# Editing a minibinder against a bacterial heme-binding protein

The starting design was an 84-residue minibinder that laid two helices against a largely nonpolar patch on a bacterial heme-binding protein. All structures and binding outcomes described here were computed, and none was measured.

Target sequence: MVTLEIAKKIATACEEKARELGIPMGIAVVDASGRLILSLRMDGASWITPEVARAKACAAAAFGMPTSQMREMAQAFPDFFAGLTVLTGGHFAAAGGGLPLRAGERIIGGLGVAGGPPELDEACAQAGVRLLEE

Starting binder sequence: DALEYYLKQMIKELKKAIADAKKEKKKKGEKFTPKEKKILKLRKKLIKFLKHWLAELSGGDFNMSDDFDDEDDDLDDDDFDFDN

Here is the predicted structure of the unmutated complex.
Amino acid sequence: MVTLEIAKKIATACEEKARELGIPMGIAVVDASGRLILSLRMDGASWITPEVARAKACAAAAFGMPTSQMREMAQAFPDFFAGLTVLTGGHFAAAGGGLPLRAGERIIGGLGVAGGPPELDEACAQAGVRLLEE
Amino acid sequence: DALEYYLKQMIKELKKAIADAKKEKKKKGEKFTPKEKKILKLRKKLIKFLKHWLAELSGGDFNMSDDFDDEDDDLDDDDFDFDN
């Protein structure tokens, strides 16, 4: 189970990576059910970035995979994936920057980062996930 | 609810599309092209993820196998498995 204490540590690691990249980001951590645990917006990040980060986090938790890896399926089934965003209340985005949070093979939550190019968003998310691996 | 209904309907549509594609190729005596194999693989992959998500949403009460009368082995028939 991802606690608020752990979520804060994850988000701090993501924020530190974002500062190294010079890109202000929104960051979100959700539990295994996609419920929000932590949302933050770095100073200078667009108002929408925490919402996009949350949508990425939820998608990663639901599918158990990085959102960067969803692109091929989303391109093959665009109407279905658009419907997922609607029916989750805006909490599904298949753009890079979302990573599942794991304990072993079990999905315990999701992490999302938004504000830059998808590959840099994902790099920030990876920094957060690595904190759990250490 | 509406999300669970949506996921179930998509699984049904994906399974039907796979079955229809296999039936058509068998009737014509043709092999799947690389492009056709790719879309079949994406359909099967999506079904697997949607079944998992449904199980998590229902707390494990949902029995997809019985409702759809389908197993992963059936979807990946050796007669049509060229790229596993």

The binder's first helix presented Leu3, Tyr6, Leu7, Met10 and Leu14 to the stretch of target running from Phe77 to Thr88. Its second helix met the target's Phe77 through Ile39, Leu42 and Arg43, then continued across the target's Met73 and Phe63, using Leu46, Phe49, Leu50 and Trp53. Both helices touched the target's Phe77 and Phe80. The polar contacts came from the binder's Tyr6, which hydrogen-bonded to the target backbone, and its Lys38, which formed a salt bridge with the target's Glu72.

Each design was made from the best one so far, the incumbent, and compared with it. Edits always refer to binder residues.

## Design 1: Leu3Val + Met10Trp

Leu3Val + Met10Trp was predicted to diminish binding sharply. In the binder's first helix, Leu3 had rested on the target's Thr88, and Met10 had lain against its Phe77 and Phe80. The edited binder could not be placed on the target with confidence, so there were no new contacts to read. Valine has less reach than leucine, while tryptophan is much bulkier and stiffer than methionine. Either change could have spoiled the fit, and the starting design remained the incumbent.

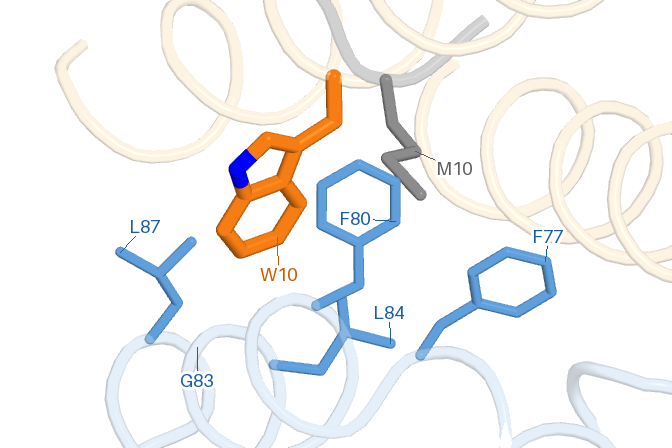
Met10Trp is shown with the target's Phe77, Phe80 and Leu84, with the old side chain in gray, the new one in orange and target residues in blue. Only one of the repeated predictions is pictured each time, with dashes for its possible hydrogen bonds; the text counts only contacts that most of the models share.

## Design 2: Tyr6His

For Tyr6His, the predicted effect was strongly negative. The binder's Tyr6 had hydrogen-bonded to the backbone of the target's Asp79 and Phe80 while packing against Phe80, Gly83, Leu84 and Leu87. With histidine, no reliable pose emerged. Its shorter, more polar side chain probably could not both cover that nonpolar surface and reach the backbone. Tyrosine stayed.

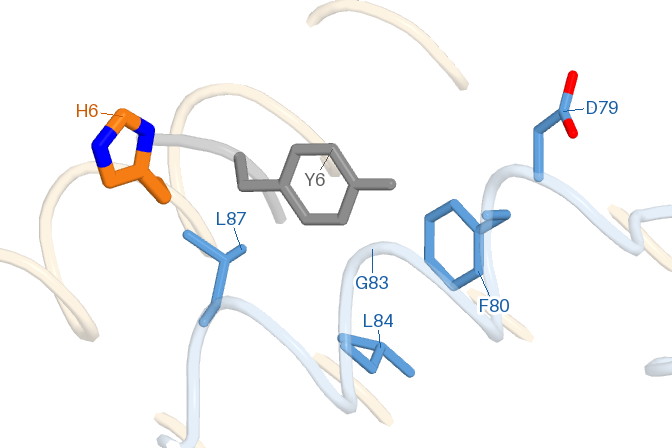
Tyr6His is shown with the target's Asp79, Phe80, Gly83, Leu84 and Leu87.

## Design 3: Met10Trp + Lys38Arg

Met10Trp + Lys38Arg was also predicted to diminish binding greatly, and was dropped. The binder's Met10 had touched the target's Phe77 and Phe80, and its Lys38 had paired with the target's Glu72, but the variant had no trustworthy pose. Arginine keeps the positive charge needed for a salt bridge, so suspicion fell on the tryptophan shared with design 1. That remained an inference, because neither edit was made alone.

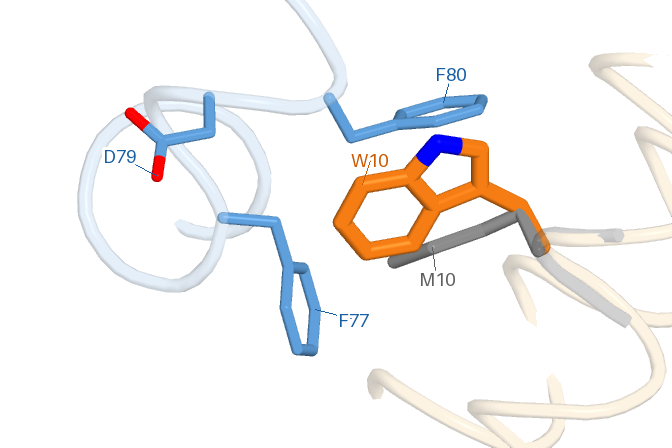
Met10Trp is shown beside the target's Phe77, Asp79 and Phe80.

## Design 4: Leu42Met + Leu46Phe

The predicted effect of Leu42Met + Leu46Phe was negative by a wide margin. These positions lay a turn apart on the binder's second helix. Leu42 had packed against the target's Glu72 and Phe77, and Leu46 had nestled among its Phe63, Met73, Phe77, Phe80 and Phe81. Although both replacements were hydrophobic, the binding pose became uncertain, which suggested that shape mattered here too. This design alone could not separate the edits, and neither was kept.

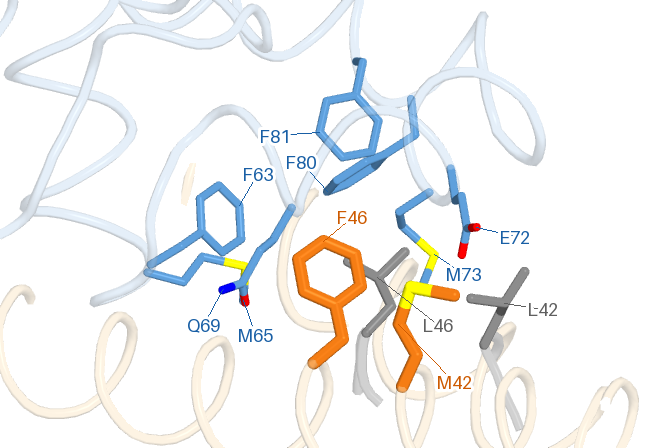
Leu42Met + Leu46Phe is shown with target residues including Phe63, Glu72, Met73, Phe80 and Phe81.

## Design 5: Leu42Ala

Leu42Ala was predicted to diminish binding severely. Alanine retained only a methyl group where the binder's leucine had reached the target's Glu72 and Phe77, and no dependable pose was found. Since alanine is comfortable in a helix, the likelier cause was the loss of leucine's particular fit against its neighbors. The incumbent stood.

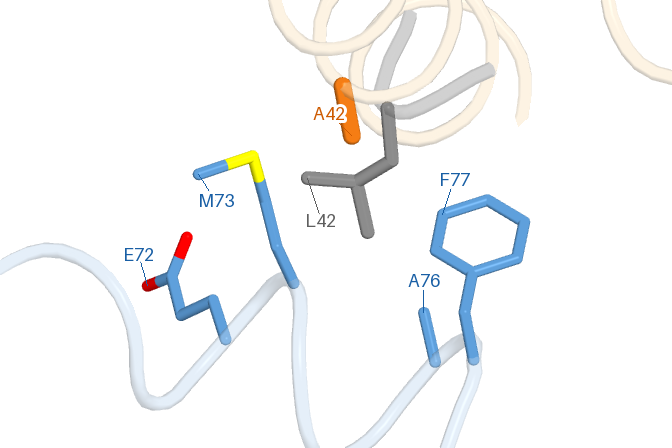
Leu42Ala is shown with the target's Glu72, Met73, Ala76 and Phe77.

## Design 6: Glu30Lys

Glu30Lys left predicted binding essentially unchanged. The position lay in the loop between the binder's helices, and neither side chain made lasting contact with the target. Even a charge reversal seemed to matter little there, and the edit was not carried forward.

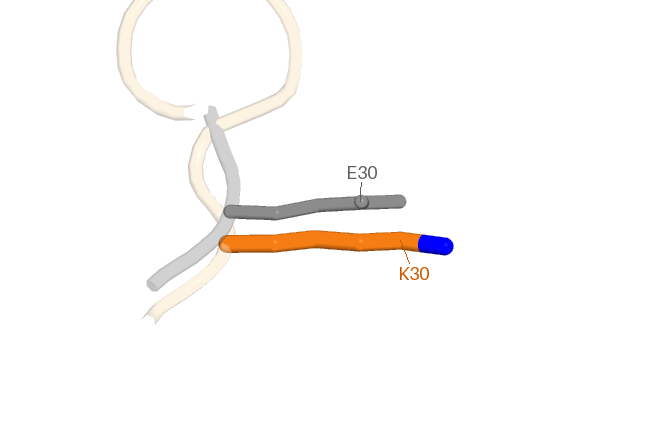
Glu30Lys is shown with no target residue near enough to be drawn.

## Design 7: Leu46Phe

On its own, Leu46Phe had a strongly negative predicted effect. The binder's Leu46 had been surrounded by the target's Met73 and a cluster of phenylalanines, and with the replacement the complex could no longer be modelled confidently. An aromatic pocket might seem to invite another ring, but this one apparently fitted leucine's compact, branched shape better. The edit was discarded. It would have been enough to explain design 4, leaving the effect of Leu42Met unknown.

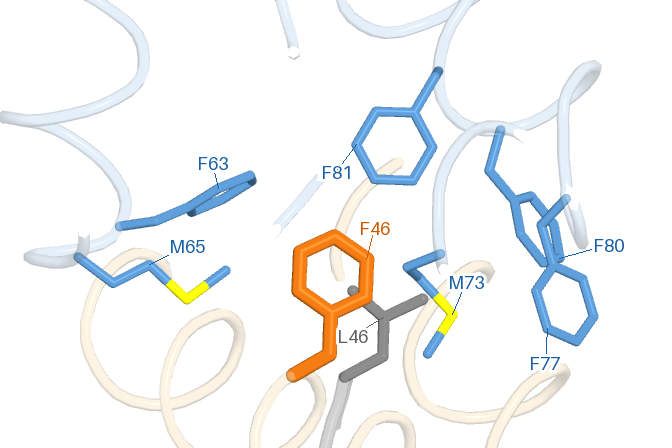
Leu46Phe is shown among the target's Phe63, Met73, Phe77, Phe80 and Phe81.

## Design 8: Leu50Glu

Leu50Glu was predicted to diminish binding drastically. The binder's Leu50 had packed against the target's Phe63 and Phe80, whereas the glutamate variant found no convincing pose. The edit removed nonpolar packing and offered those rings a carboxylate, which is costly to take out of water without a polar partner. That mismatch was a plausible cause, and leucine was retained.

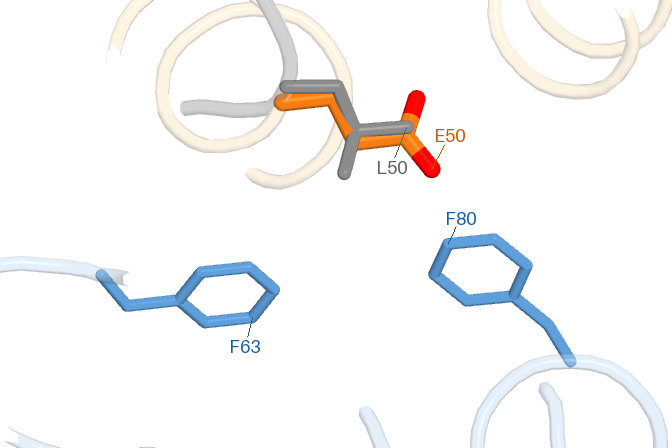
Leu50Glu is shown with the target's Phe63 and Phe80.

## Design 9: Tyr5Asp

Tyr5Asp was predicted to boost binding, and this design became the incumbent. Neither the old nor the new side chain, on the binder's first helix, touched the target consistently, so the contacts did not explain the gain. An acidic residue near the start of a helix can interact favorably with the helix dipole, but any such benefit here was conjecture.

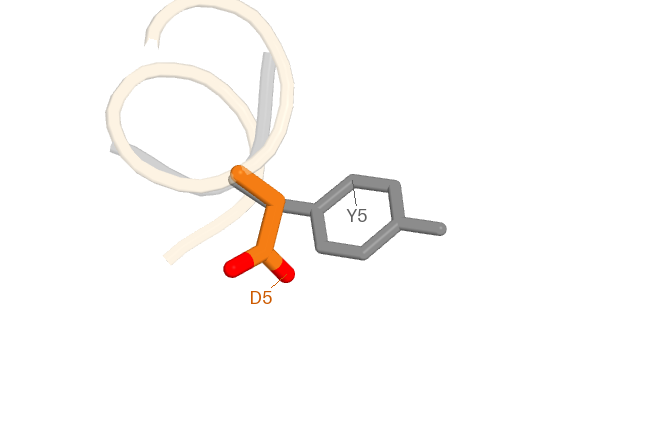
Tyr5Asp is shown without target residues, none being close enough to draw.

## Design 10: Leu42Phe + Leu50Gly

Against the new incumbent, Leu42Phe + Leu50Gly had a large negative predicted effect. In that incumbent, the binder's Leu42 lay against the target's Glu72, and its Leu50 against Phe63 and Phe80. The variant gave no reliable pose and was set aside. Glycine, like glutamate earlier, took away the nonpolar side chain at position 50, and it also tends to loosen helices. The larger ring at position 42 may have fitted poorly as well, so the loss could not be assigned to either edit.

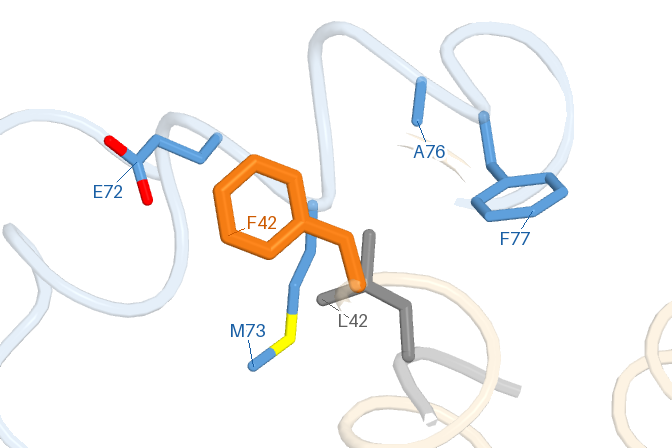
Leu42Phe is shown with the target's Glu72, Met73, Ala76 and Phe77.

## Design 11: Tyr6His

Tyr6His, now made alongside Asp5, was again predicted to diminish binding sharply. The binder's Tyr6 had kept its hydrogen bonding to the target's Asp79 and Phe80 backbone and its packing along the adjoining helix. Histidine once more left the pose unresolved, so the neighboring edit had not made this tyrosine dispensable. The incumbent was unchanged.

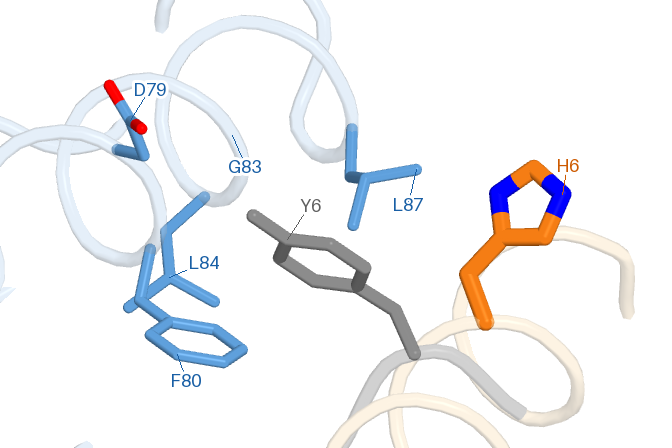
Tyr6His is shown next to the target's Asp79, Phe80, Gly83, Leu84 and Leu87.

## Design 12: Leu46Ala

With Leu46Ala, the predicted effect was heavily negative. The binder's leucine had filled the space among the target's Phe63, Met73, Phe77, Phe80 and Phe81. Alanine would leave much of it empty, and the variant could not be positioned with any certainty. Together with Leu46Phe, this suggested a pocket with little tolerance for either a much smaller or a larger side chain. Leucine stayed.

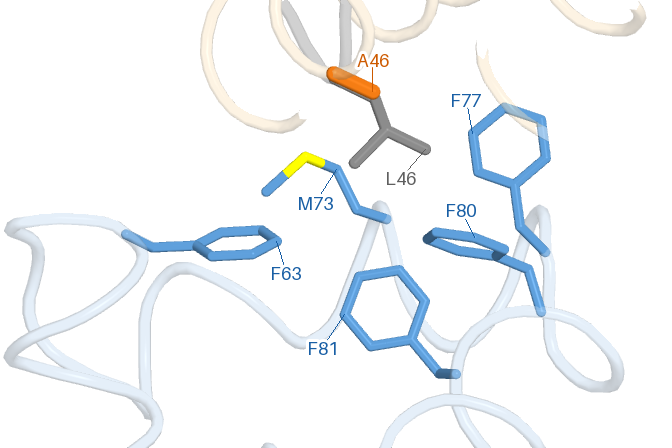
Leu46Ala, laid onto the earlier design's pose, is shown with the target's Phe63, Met73, Phe77, Phe80 and Phe81.

## Design 13: Tyr6Arg

Tyr6Arg was predicted to diminish binding greatly and was not kept. Arginine is long enough to donate hydrogen bonds where the binder's tyrosine had, but it would bring a charge to the target's Phe80, Leu84 and Leu87. No credible pose resulted. Taken with histidine, this implied that hydrogen-bonding ability was not enough, and that the site favored a broad nonpolar ring with a polar tip.

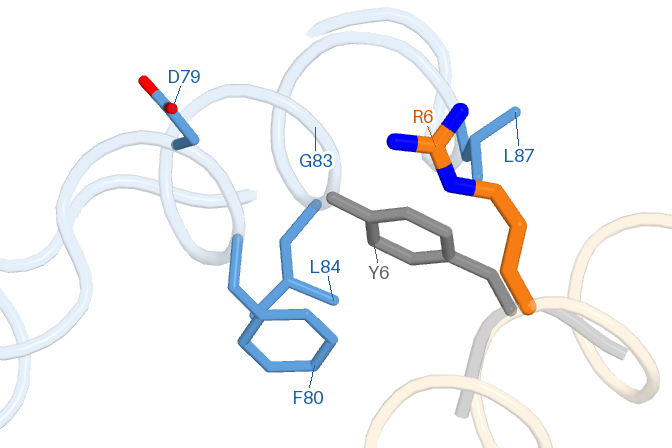
Tyr6Arg, laid onto the earlier design's pose, is shown with the target's Asp79, Phe80, Gly83, Leu84 and Leu87.

## Design 14: Leu42Tyr

The predicted effect of Leu42Tyr was strongly negative. The binder's Leu42 had packed against the target's Glu72, and although a tyrosine hydroxyl can bond to a carboxylate, the variant had no well-defined pose. Alanine and tyrosine had now each fared badly alone, which pointed to a preference for a medium-sized aliphatic side chain. The incumbent held.

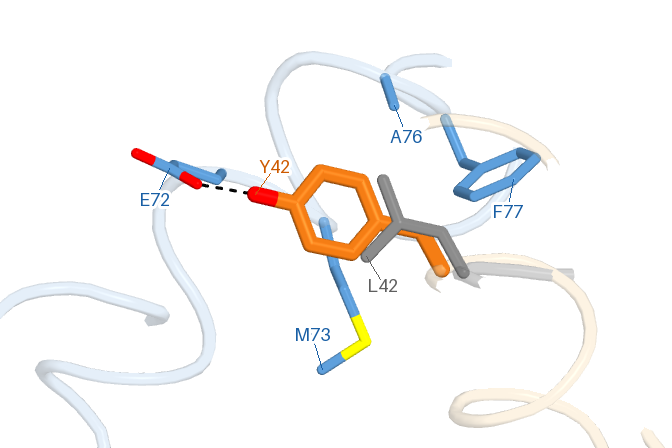
Leu42Tyr is shown beside the target's Glu72, Met73, Ala76 and Phe77.

## Design 15: Glu56Arg

Glu56Arg was predicted to boost binding, and it joined Tyr5Asp in a new incumbent. Late in the binder's second helix, Glu56 had made no persistent target contact. Arginine packed against the target's Ala62 and hydrogen-bonded to the backbone of Ala61 and Ala62. Its long side chain ends in hydrogen-bond donors that suit backbone carbonyls, which glutamate cannot offer. This new attachment probably outweighed the loss of contact between the binder's Trp53 and the target's Thr88.

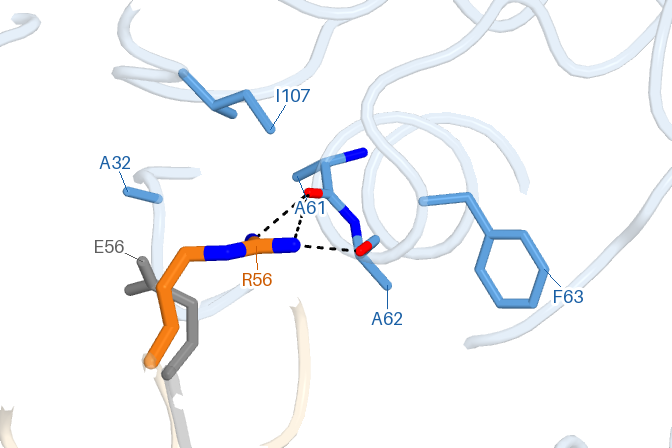
Glu56Arg is shown with the target's Ala32, Ala61, Ala62, Phe63 and Ile107.

## Design 16: Lys45Met + Phe49Val

For Lys45Met + Phe49Val, the predicted effect was positive, and both edits were carried forward. The binder's Lys45 had only grazed the target's Met65 and Met73, whereas Met45 packed against Met73. The binder's Phe49 had touched the target's Phe63, Met65 and Met73, but Val49 kept only Phe63. Elsewhere, the binder's Leu46 lost contact with the target's Phe81, and its Arg56 stopped packing against Ala62 while keeping its backbone hydrogen bonds.

An uncharged methionine may have suited the target's Met73 better than lysine did, and the smaller valine may have eased the fit between the chains. The edits arrived together, so neither could be credited separately.

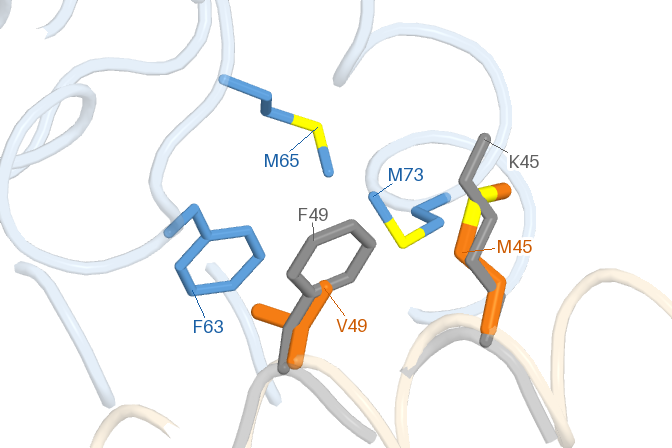
Lys45Met + Phe49Val is shown with the target's Phe63, Met65 and Met73.

## Design 17: Val49Tyr

Val49Tyr was predicted to diminish binding, so valine remained. The binder's tyrosine kept the contact with the target's Phe63 and added Met65, while its Leu46 regained the target's Phe81. Those added contacts did not account for the decline. With Met45 in place, a large ring may have crowded the site, or its hydroxyl may have been poorly accommodated.

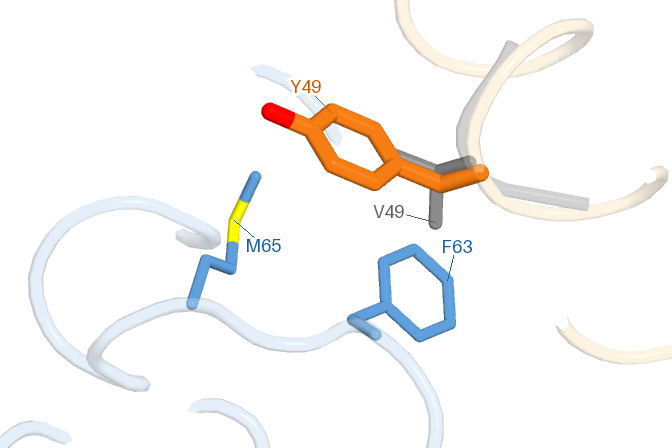
Val49Tyr is shown with the target's Phe63 and Met65.

## Design 18: Glu4Ile

Glu4Ile made no appreciable difference to predicted binding. Neither glutamate nor isoleucine at this position in the binder's first helix engaged the target steadily. The added nonpolar surface apparently had no partner, and the edit was not adopted.

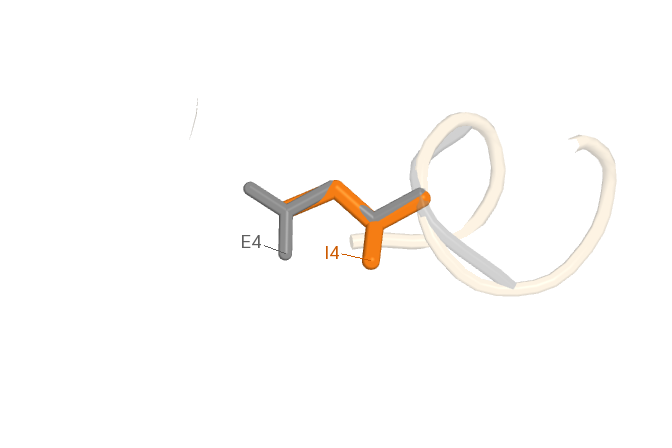
Glu4Ile is shown with no target residue close enough to appear.

## The final design

The best overall was design 16, carrying Tyr5Asp + Lys45Met + Phe49Val + Glu56Arg. Its interface was modelled with confidence, and its predicted binding was far better than that of the starting design.

Final binder sequence: DALEDYLKQMIKELKKAIADAKKEKKKKGEKFTPKEKKILKLRKMLIKVLKHWLARLSGGDFNMSDDFDDEDDDLDDDDFDFDN

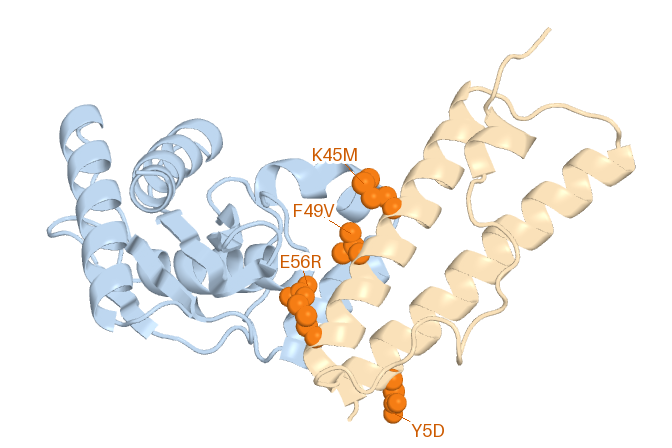
The whole final complex is shown with the target in pale blue, the binder in pale orange and the side chains that differ from the start as orange spheres.

## What this target wants from a binder

The predictions favored closely fitted nonpolar side chains over the target's Phe63, Met73, Phe77 and Phe80. On the binder, that meant leucine at 42, 46 and 50, with tyrosine at 6 to combine packing and backbone hydrogen bonding. The binder's Trp53 and its Lys38 salt bridge persisted in the final model, as did Met10, although none was tested alone.

Around that core, the predictions favored arginine at binder position 56 to reach the target's Ala61 and Ala62 backbone, and methionine at 45 paired with valine at 49. Aspartate at 5 also helped, for reasons the contacts did not reveal.

They argued against shrinking the binder's Leu42 or Leu46 to alanine, or putting an aromatic ring at either site. They also disfavored a negative charge at 50, histidine or arginine at 6, tyrosine in place of Val49 and, less certainly, tryptophan at 10. On this surface, the shape and chemistry of a side chain appeared to matter more than how much of the target it touched.